# Nanobody design against a pyocin S6 family immunity protein

The site on this target, a pyocin S6 family toxin immunity protein from the Pseudomonas syringae group, posed a problem of mixed chemistry. Hydrophobic side chains lay beside acidic and polar ones, so a binder had to cover greasy surface without stranding groups that need water or a hydrogen bond. All structures and binding changes described here were computed, and none was confirmed by measurement.

Target sequence: MAERHRNTVEVIFLSISGFYSDSWDDSLQYEGDITQELEPGVLAAMGWASMQHVPPDEHILTADQVKAVMKILGDPVRNDLVYYIGASVKRIPLPS

Starting nanobody (VHH): QVQLQESGGGSVQPGGSLTLSCAASGYTSGIILMGWFRQAPGKENEGVAAIQVNLGTTTYADSVKGRFTISRDNAKDTVYLRMNSLKPEDTAIYYCASLELLSRSGGFRWYWGQGTQVTVSS

Predicted starting complex, target first:
Amino acid sequence: MAERHRNTVEVIFLSISGFYSDSWDDSLQYEGDITQELEPGVLAAMGWASMQHVPPDEHILTADQVKAVMKILGDPVRNDLVYYIGASVKRIPLPS
Amino acid sequence: QVQLQESGGGSVQPGGSLTLSCAASGYTSGIILMGWFRQAPGKENEGVAAIQVNLGTTTYADSVKGRFTISRDNAKDTVYLRMNSLKPEDTAIYYCASLELLSRSGGFRWYWGQGTQVTVSS
């Protein structure tokens, strides 16, 4: 019987990832979790009214969207990457 | 830095109702989730109910489903726990808690209220 790790909570948040566009290397090159403070700006850059309007699948960012989002996150744009954004789930240990 | 202020605890007979509230103040813009936890004497801390701030999705412990309801005032940083059909086993100190996610480190931070006593006895 699988042992259950209890005392966690799941939260849903925006996450952005980047992969090489034309390479055998399929490893993750960029990862950014969007904090609640930055979420409204990132949603606006994607043209989403709220978290409830985020599509269920990963969404490829356009060049203009990458520029806007990376400015919000304070990270450089990498032109060798394709960027994806979507809703992700994180399990957080409950406080003891 | 977040401060949590709880109210609404007290004593009630079995089958009674109470509503707890928790007001968050300070730097609240980073809060992703608020919830209620409880600790009865000799027992571990138990998650009771939680609500994700931006989505409004709620979760409940199995022991309270159908009896307790968590809600949030959209205009305020305040959550409520409406407790109906209270039982002696609901007797505990109830703590409000809030969760902030820290993107740079991938970490998280919990803030706690002081706790409020709920006693259910005849």

Both chains are numbered sequentially, without an antibody numbering scheme. Initially, the binder's CDR1 covered target V11 and Q36, CDR2 met target I12, E39, M51 and Q52, and CDR3 and nearby framework lay against target V9 and I92 to P95. Each round made replacements in the parent, the best design up to that point.

## Round 1

With I to H at position 31 and L to F at position 55, the binder was predicted to perform worse than the parent. In CDR1, H31 only grazed target Q36, as the isoleucine had. In CDR2, F55 kept the leucine's packing on target I12, M51 and Q52 and its backbone hydrogen bond to the last. The unchanged contacts did not explain the decline, and the parent stayed.

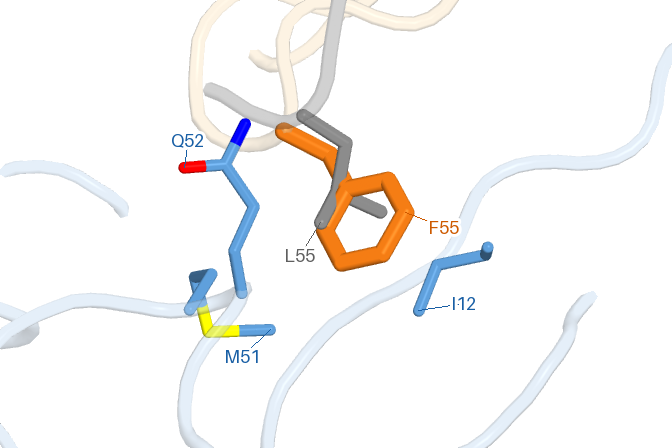
L to F at position 55 beside target I12, M51 and Q52, with the old side chain gray, the new one orange and target residues blue. Only one of the repeated predictions is pictured each time, with dashes for its possible hydrogen bonds; a bond that most other predictions lack is treated as absent in the text.

## Round 2

Carrying F to L at position 108, the binder was expected to underperform the parent. This CDR3 residue still touched target I92, but binder W110 lost its hydrogen bond to the backbone of target P93, while binder N54 gained packing on target E39. The smaller leucine may have supported this part of the interface less well than a ring. It was dropped.

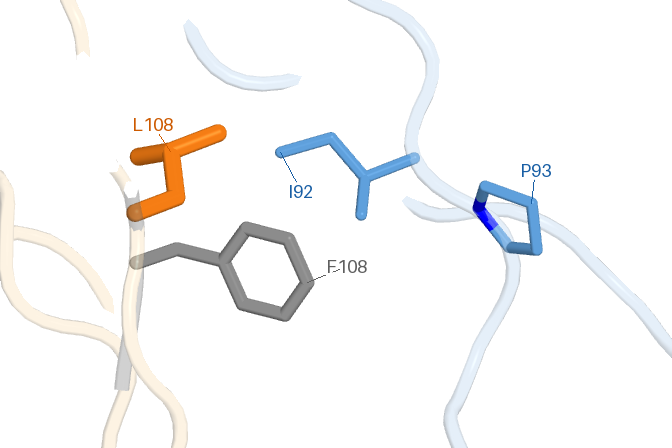
F to L at position 108, with target I92 and P93.

## Round 3

For I to L at position 32, N to L at position 54 and T to G at position 57, predicted affinity was far lower than the parent's. The variant could not be placed reliably on the target. In the parent, binder I32 had packed on target V11 and Q36, and binder T57 had made no lasting contact. Binder N54 had touched target M51 and hydrogen-bonded to target E39, a bond that a leucine side chain cannot make. That was one possible cause, and none of the replacements was kept.

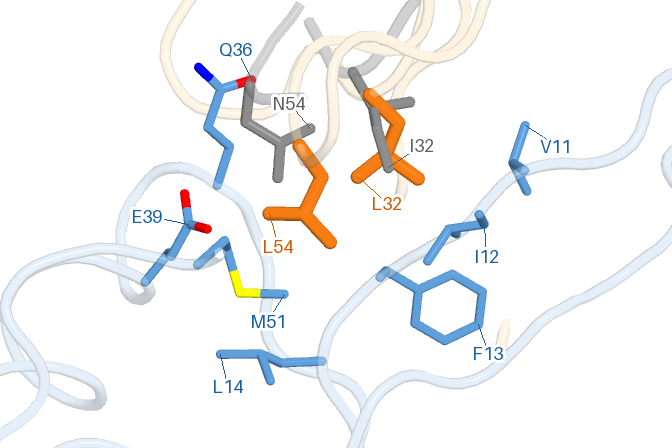
N to L at position 54 and I to L at position 32, near target V11, Q36, E39 and M51.

## Round 4

The computed verdict on S to K at position 29, R to F at position 104 and F to W at position 108 was beneficial. In CDR1, K29 packed on target E37, which serine had only brushed, putting a positive charge near an acid. In CDR3, F104 packed on target F13 and made a backbone hydrogen bond to target K90, where arginine had found no steady partner. Binder W108 extended its position's reach from target I92 to K90 and P93, and binder S103 and S105 gained hydrogen bonds to target D33. Broader aromatic burial plausibly helped, although the credit was shared. This variant became the parent.

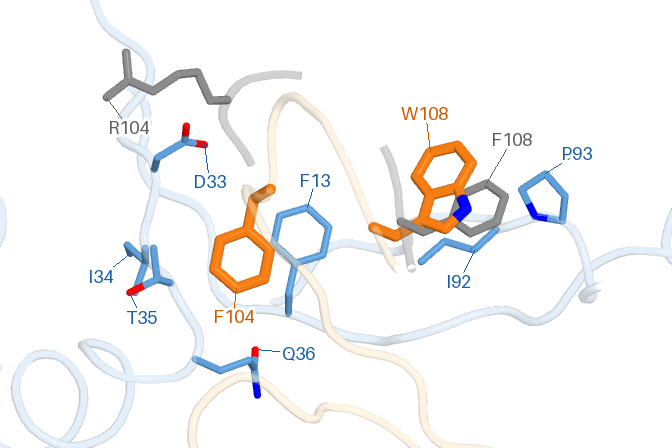
R to F at position 104 and F to W at position 108, with the old binder overlaid on the new pose near target F13, D33, I92 and P93.

## Round 5

Put simply, L to K at position 99 and L to T at position 101 were predicted to make the binder stick far less tightly. No dependable pose emerged. Both CDR3 leucines had rested on target I92, and L101 also on target K90. Charged and polar substitutes probably suited that greasy contact poorly, and the pair was discarded.

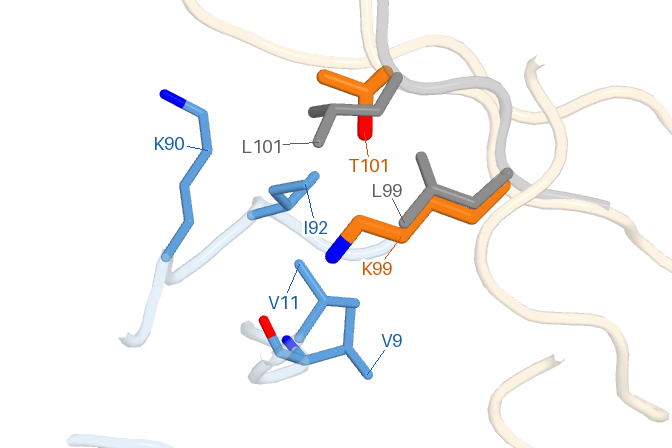
L to T at position 101 and L to K at position 99, overlaid on the parent's pose near target V9, V11, K90 and I92.

## Round 6

With L to I at position 55, the modelled grip neither tightened nor loosened appreciably. The isomer kept its packing on target I12 and M51 and its backbone bond to target Q52, but no longer packed on that glutamine. The pose shifted, with binder F104 trading target F13 for I16 and other contacts coming and going. Gains and losses apparently balanced, and the parent remained.

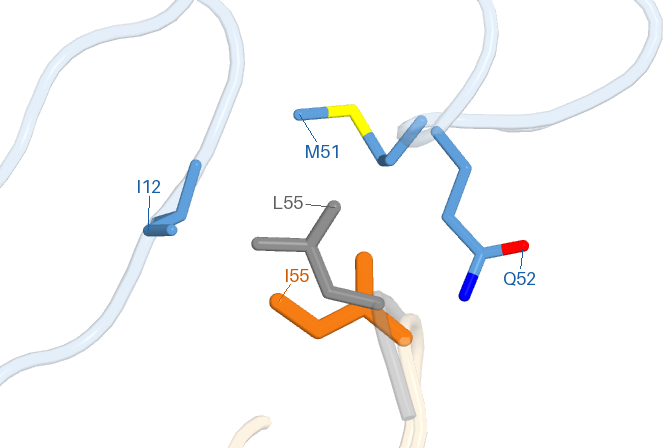
L to I at position 55, with target I12, M51 and Q52.

## Round 7

The form with L to N at position 102 was predicted to perform far worse than the parent. Both side chains only skimmed target T35, but the pose moved. Despite new packing elsewhere, binder S103 lost its bond to target D33, and binder F104 lost its contacts with target F13 and K90. The leucine may have helped shape CDR3, an indirect role that the contacts could not establish. It was retained.

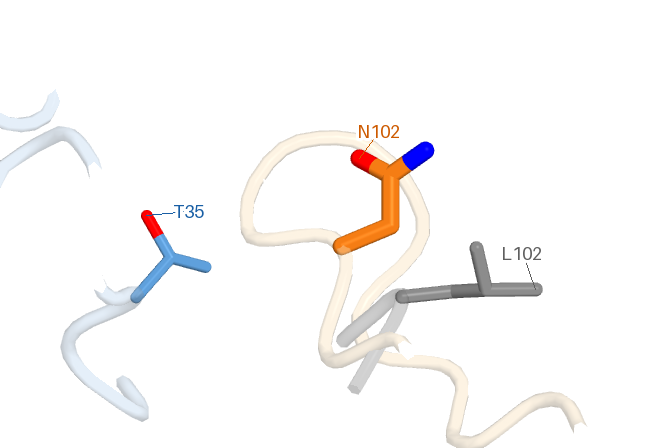
L to N at position 102, beside target T35.

## Round 8

With I to L at position 32 and R to Q at position 109 included, the binder was expected to outbind the parent. Binder L32 covered target V11 and Q36 as before, and position 109 in CDR3 had no steady contact in either form. Elsewhere, binder L101 gained target D33 and T35, and binder F104 gained target I16. The F104 contacts with target F13 and K90 and the S103 bond to target D33 disappeared, much as in round 7, so those losses alone did not decide an outcome. The cause of the gain was unclear, but L32 was evidently tolerable despite round 3. Both replacements were carried forward.

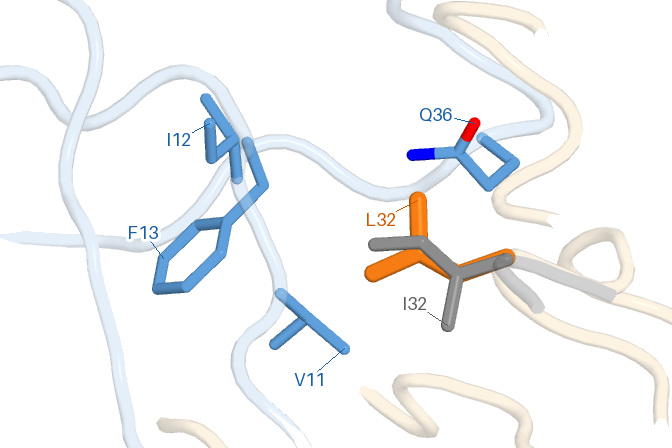
I to L at position 32, with target V11, I12, F13 and Q36.

## Round 9

For G to E at position 107, predicted affinity was higher than the parent's. Neither residue held a steady target contact, and binder K29 lost a backbone hydrogen bond with target E37, so the contacts did not explain the improvement. Replacing a flexible glycine might have steadied CDR3. This variant became the parent.

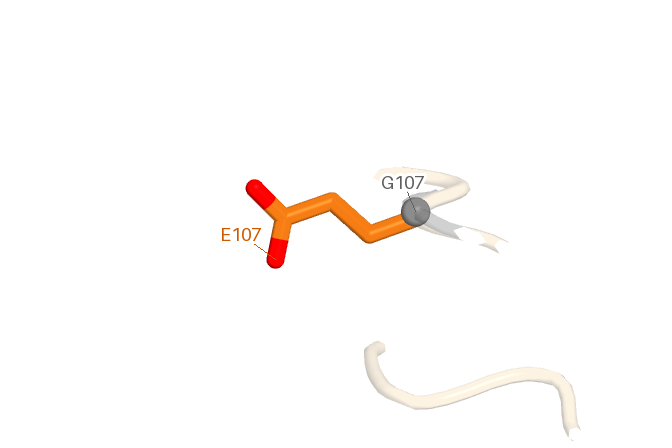
G to E at position 107, with no target residue near enough to be drawn.

## Round 10

The computed verdict on N to L at position 54, L to F at position 55 and F to G at position 104 was strongly detrimental. The binding pose was left uncertain. In the parent, binder F104 sat among target I16, Y30, E31, G32, D33, I34 and L73, with a backbone hydrogen bond to D33. Glycine removed that ring, while the CDR2 replacements removed the amide bonded to target E39 and enlarged the residue against target I12, M51 and Q52. Two regions were thus disturbed together, and the parent stood.

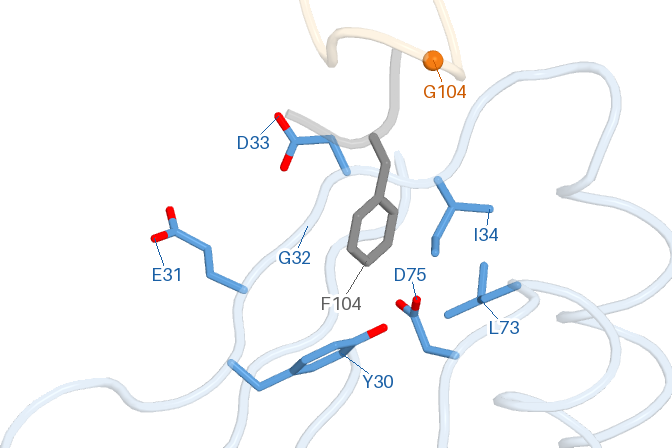
F to G at position 104, overlaid on the parent's pose near target Y30 to I34 and L73.

## Round 11

Together, L to I at position 33, L to S at position 101 and F to L at position 104 were predicted to make the binder stick much less tightly. In CDR1, I33 still met target V11. Binder S101 kept target T35 but lost D33. Binder L104 kept the backbone bond to target D33, yet packed only on target L73, suggesting that leucine could not fill the ring's space. Binder Y27 and K29 also lost their respective hydrogen bond and packing with target E37, though K29 regained its backbone bond. Nothing was kept.

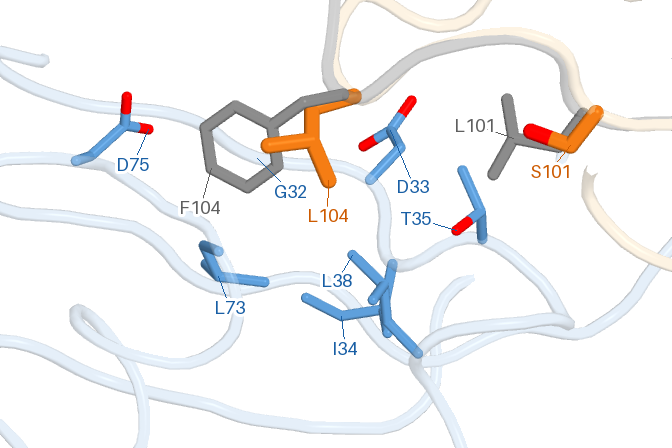
F to L at position 104 and L to S at position 101, with target D33, I34, T35 and L73.

## Round 12

With F to G at position 104 alone, the modelled grip loosened. Glycine held none of the phenylalanine's contacts, including the backbone bond to target D33, and new contacts from binder Y27 and K29 to target E37 did not compensate. This isolated the value of F104, which stayed. The decline was smaller than in round 10, implying that the CDR2 replacements had added harm there.

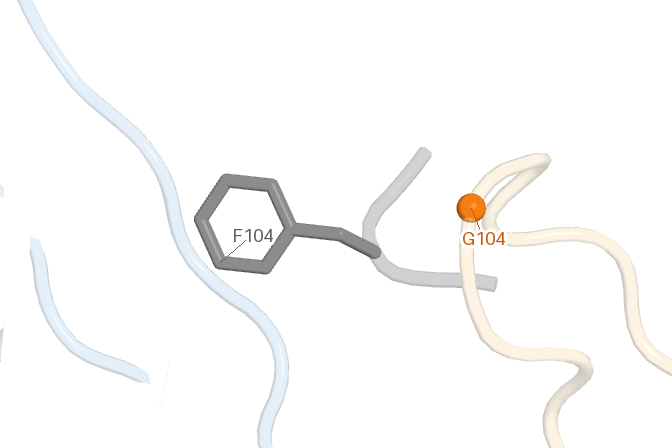
F to G at position 104, with the old binder overlaid on the new pose and no target residue near enough to be drawn.

## Round 13

The form with K to Y at position 29, L to W at position 32 and G to N at position 106 was predicted to perform far worse than the parent. Binder Y29 exchanged packing on target E37 for T35 and made backbone bonds with target Q36 and E37. Binder W32 added target F13, T35 and E39 to the leucine's contacts, while N106 in CDR3 only grazed target D33, like the glycine. However, binder F104 lost target I16 and Y30, and binder Y27 lost its bond to target E37. Extra CDR1 bulk may have unseated better contacts. The parent was unchanged.

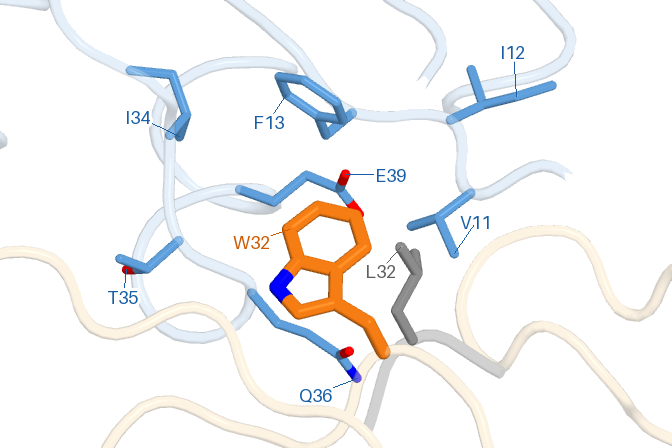
L to W at position 32, near target V11, F13, T35, Q36 and E39.

## Round 14

Carrying L to Y at position 99, F to Y at position 104 and W to L at position 108, the binder was expected to fall far short of the parent. It had no reliable pose. The replacements enlarged the residue on target I92, added a hydroxyl to the enclosed ring at 104, and removed the indole that had covered target V11, F13, K90 and I92. Leucine at 108 had also fared poorly in round 2, but any of these could have contributed. All were dropped.

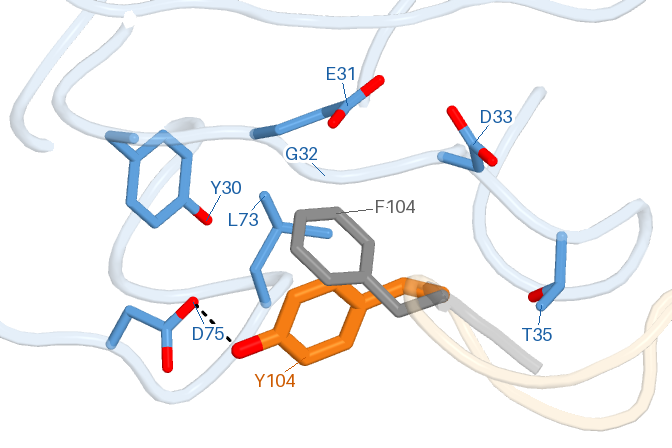
F to Y at position 104, near target Y30, E31, G32, D33 and L73.

## Round 15

For N to L at position 54, L to N at position 55 and F to G at position 104, predicted affinity was far below the parent's. Again the binder could not be confidently placed. Besides losing the ring at 104 and the amide facing target E39, it presented a polar residue where leucine had met target I12 and M51. As in round 10, altering CDR2 appeared to deepen the cost of G104, and the parent was kept.

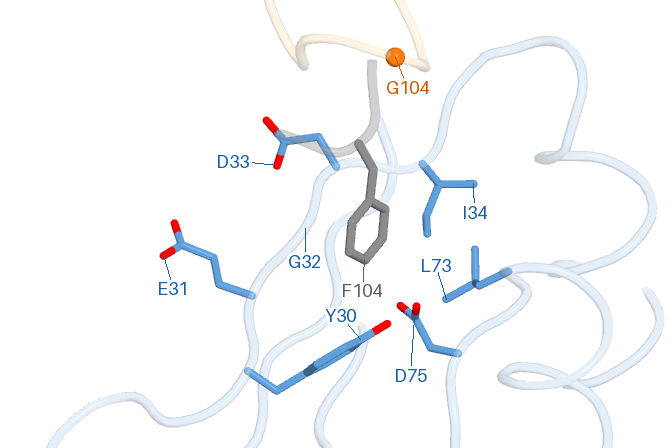
F to G at position 104, overlaid on the parent's pose beside target Y30 to I34, L73 and D75.

## Round 16

The computed verdict on G to S at position 106 was detrimental. Serine formed a hydrogen bond to target D33, which glycine had scarcely reached, but binder F104 lost its packing on target I34. The new bond may not have repaid the cost of desolvation or of altering the loop. Glycine stayed.

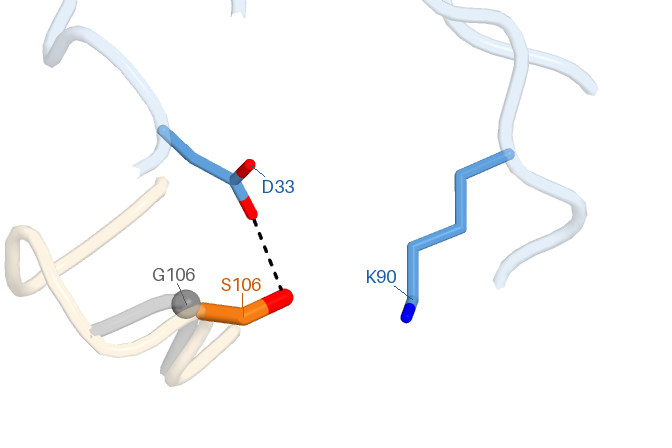
G to S at position 106, with target D33 and K90.

## What the predictions favored

The best design was the round 9 variant, which had a confidently modelled interface and was predicted to bind far better than the start. It carried K29, L32, F104, E107, W108 and Q109 as replacements.

Final sequence: QVQLQESGGGSVQPGGSLTLSCAASGYTKGILLMGWFRQAPGKENEGVAAIQVNLGTTTYADSVKGRFTISRDNAKDTVYLRMNSLKPEDTAIYYCASLELLSFSGEWQWYWGQGTQVTVSS

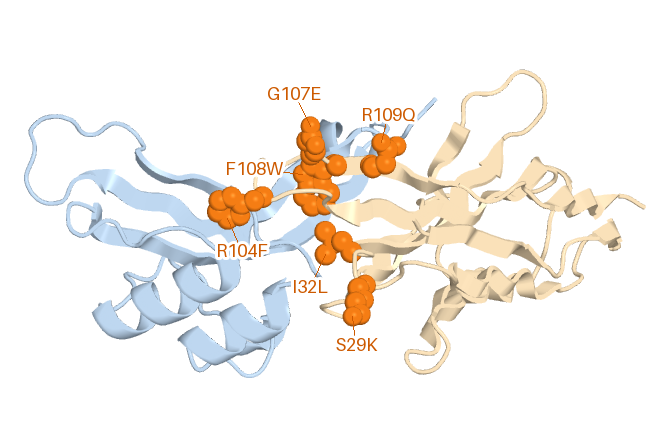
The final complex, with the target pale blue, the binder pale orange and side chains differing from the start as orange spheres.

The predictions favored aromatic side chains in CDR3: phenylalanine at 104 among target I16, Y30 to I34 and L73, and tryptophan at 108 over target V11, F13, K90 and I92. Binder W110, W112 and F37, never varied, covered the target's L94 and P95 end. Medium aliphatic residues suited binder positions 32 and 33 against target V11, 55 against target I12 and M51, 99 against target I92, and 101 against target D33 and T35.

Polar contacts paired binder Y27 and K29 with target E37, binder Q52 with the backbone of target I12, and binder N54 with target E39. Every variant with leucine at 54 lost a reliable pose, though that replacement was never tested alone.

Away from direct packing, the predictions favored L102, G106 and E107. They argued against shrinking the rings at 104 or 108 and, less certainly, against polar residues at 99 and 101 or extra bulk in CDR1. A new contact was no assurance of better predicted binding, particularly when F104 lost packing in exchange.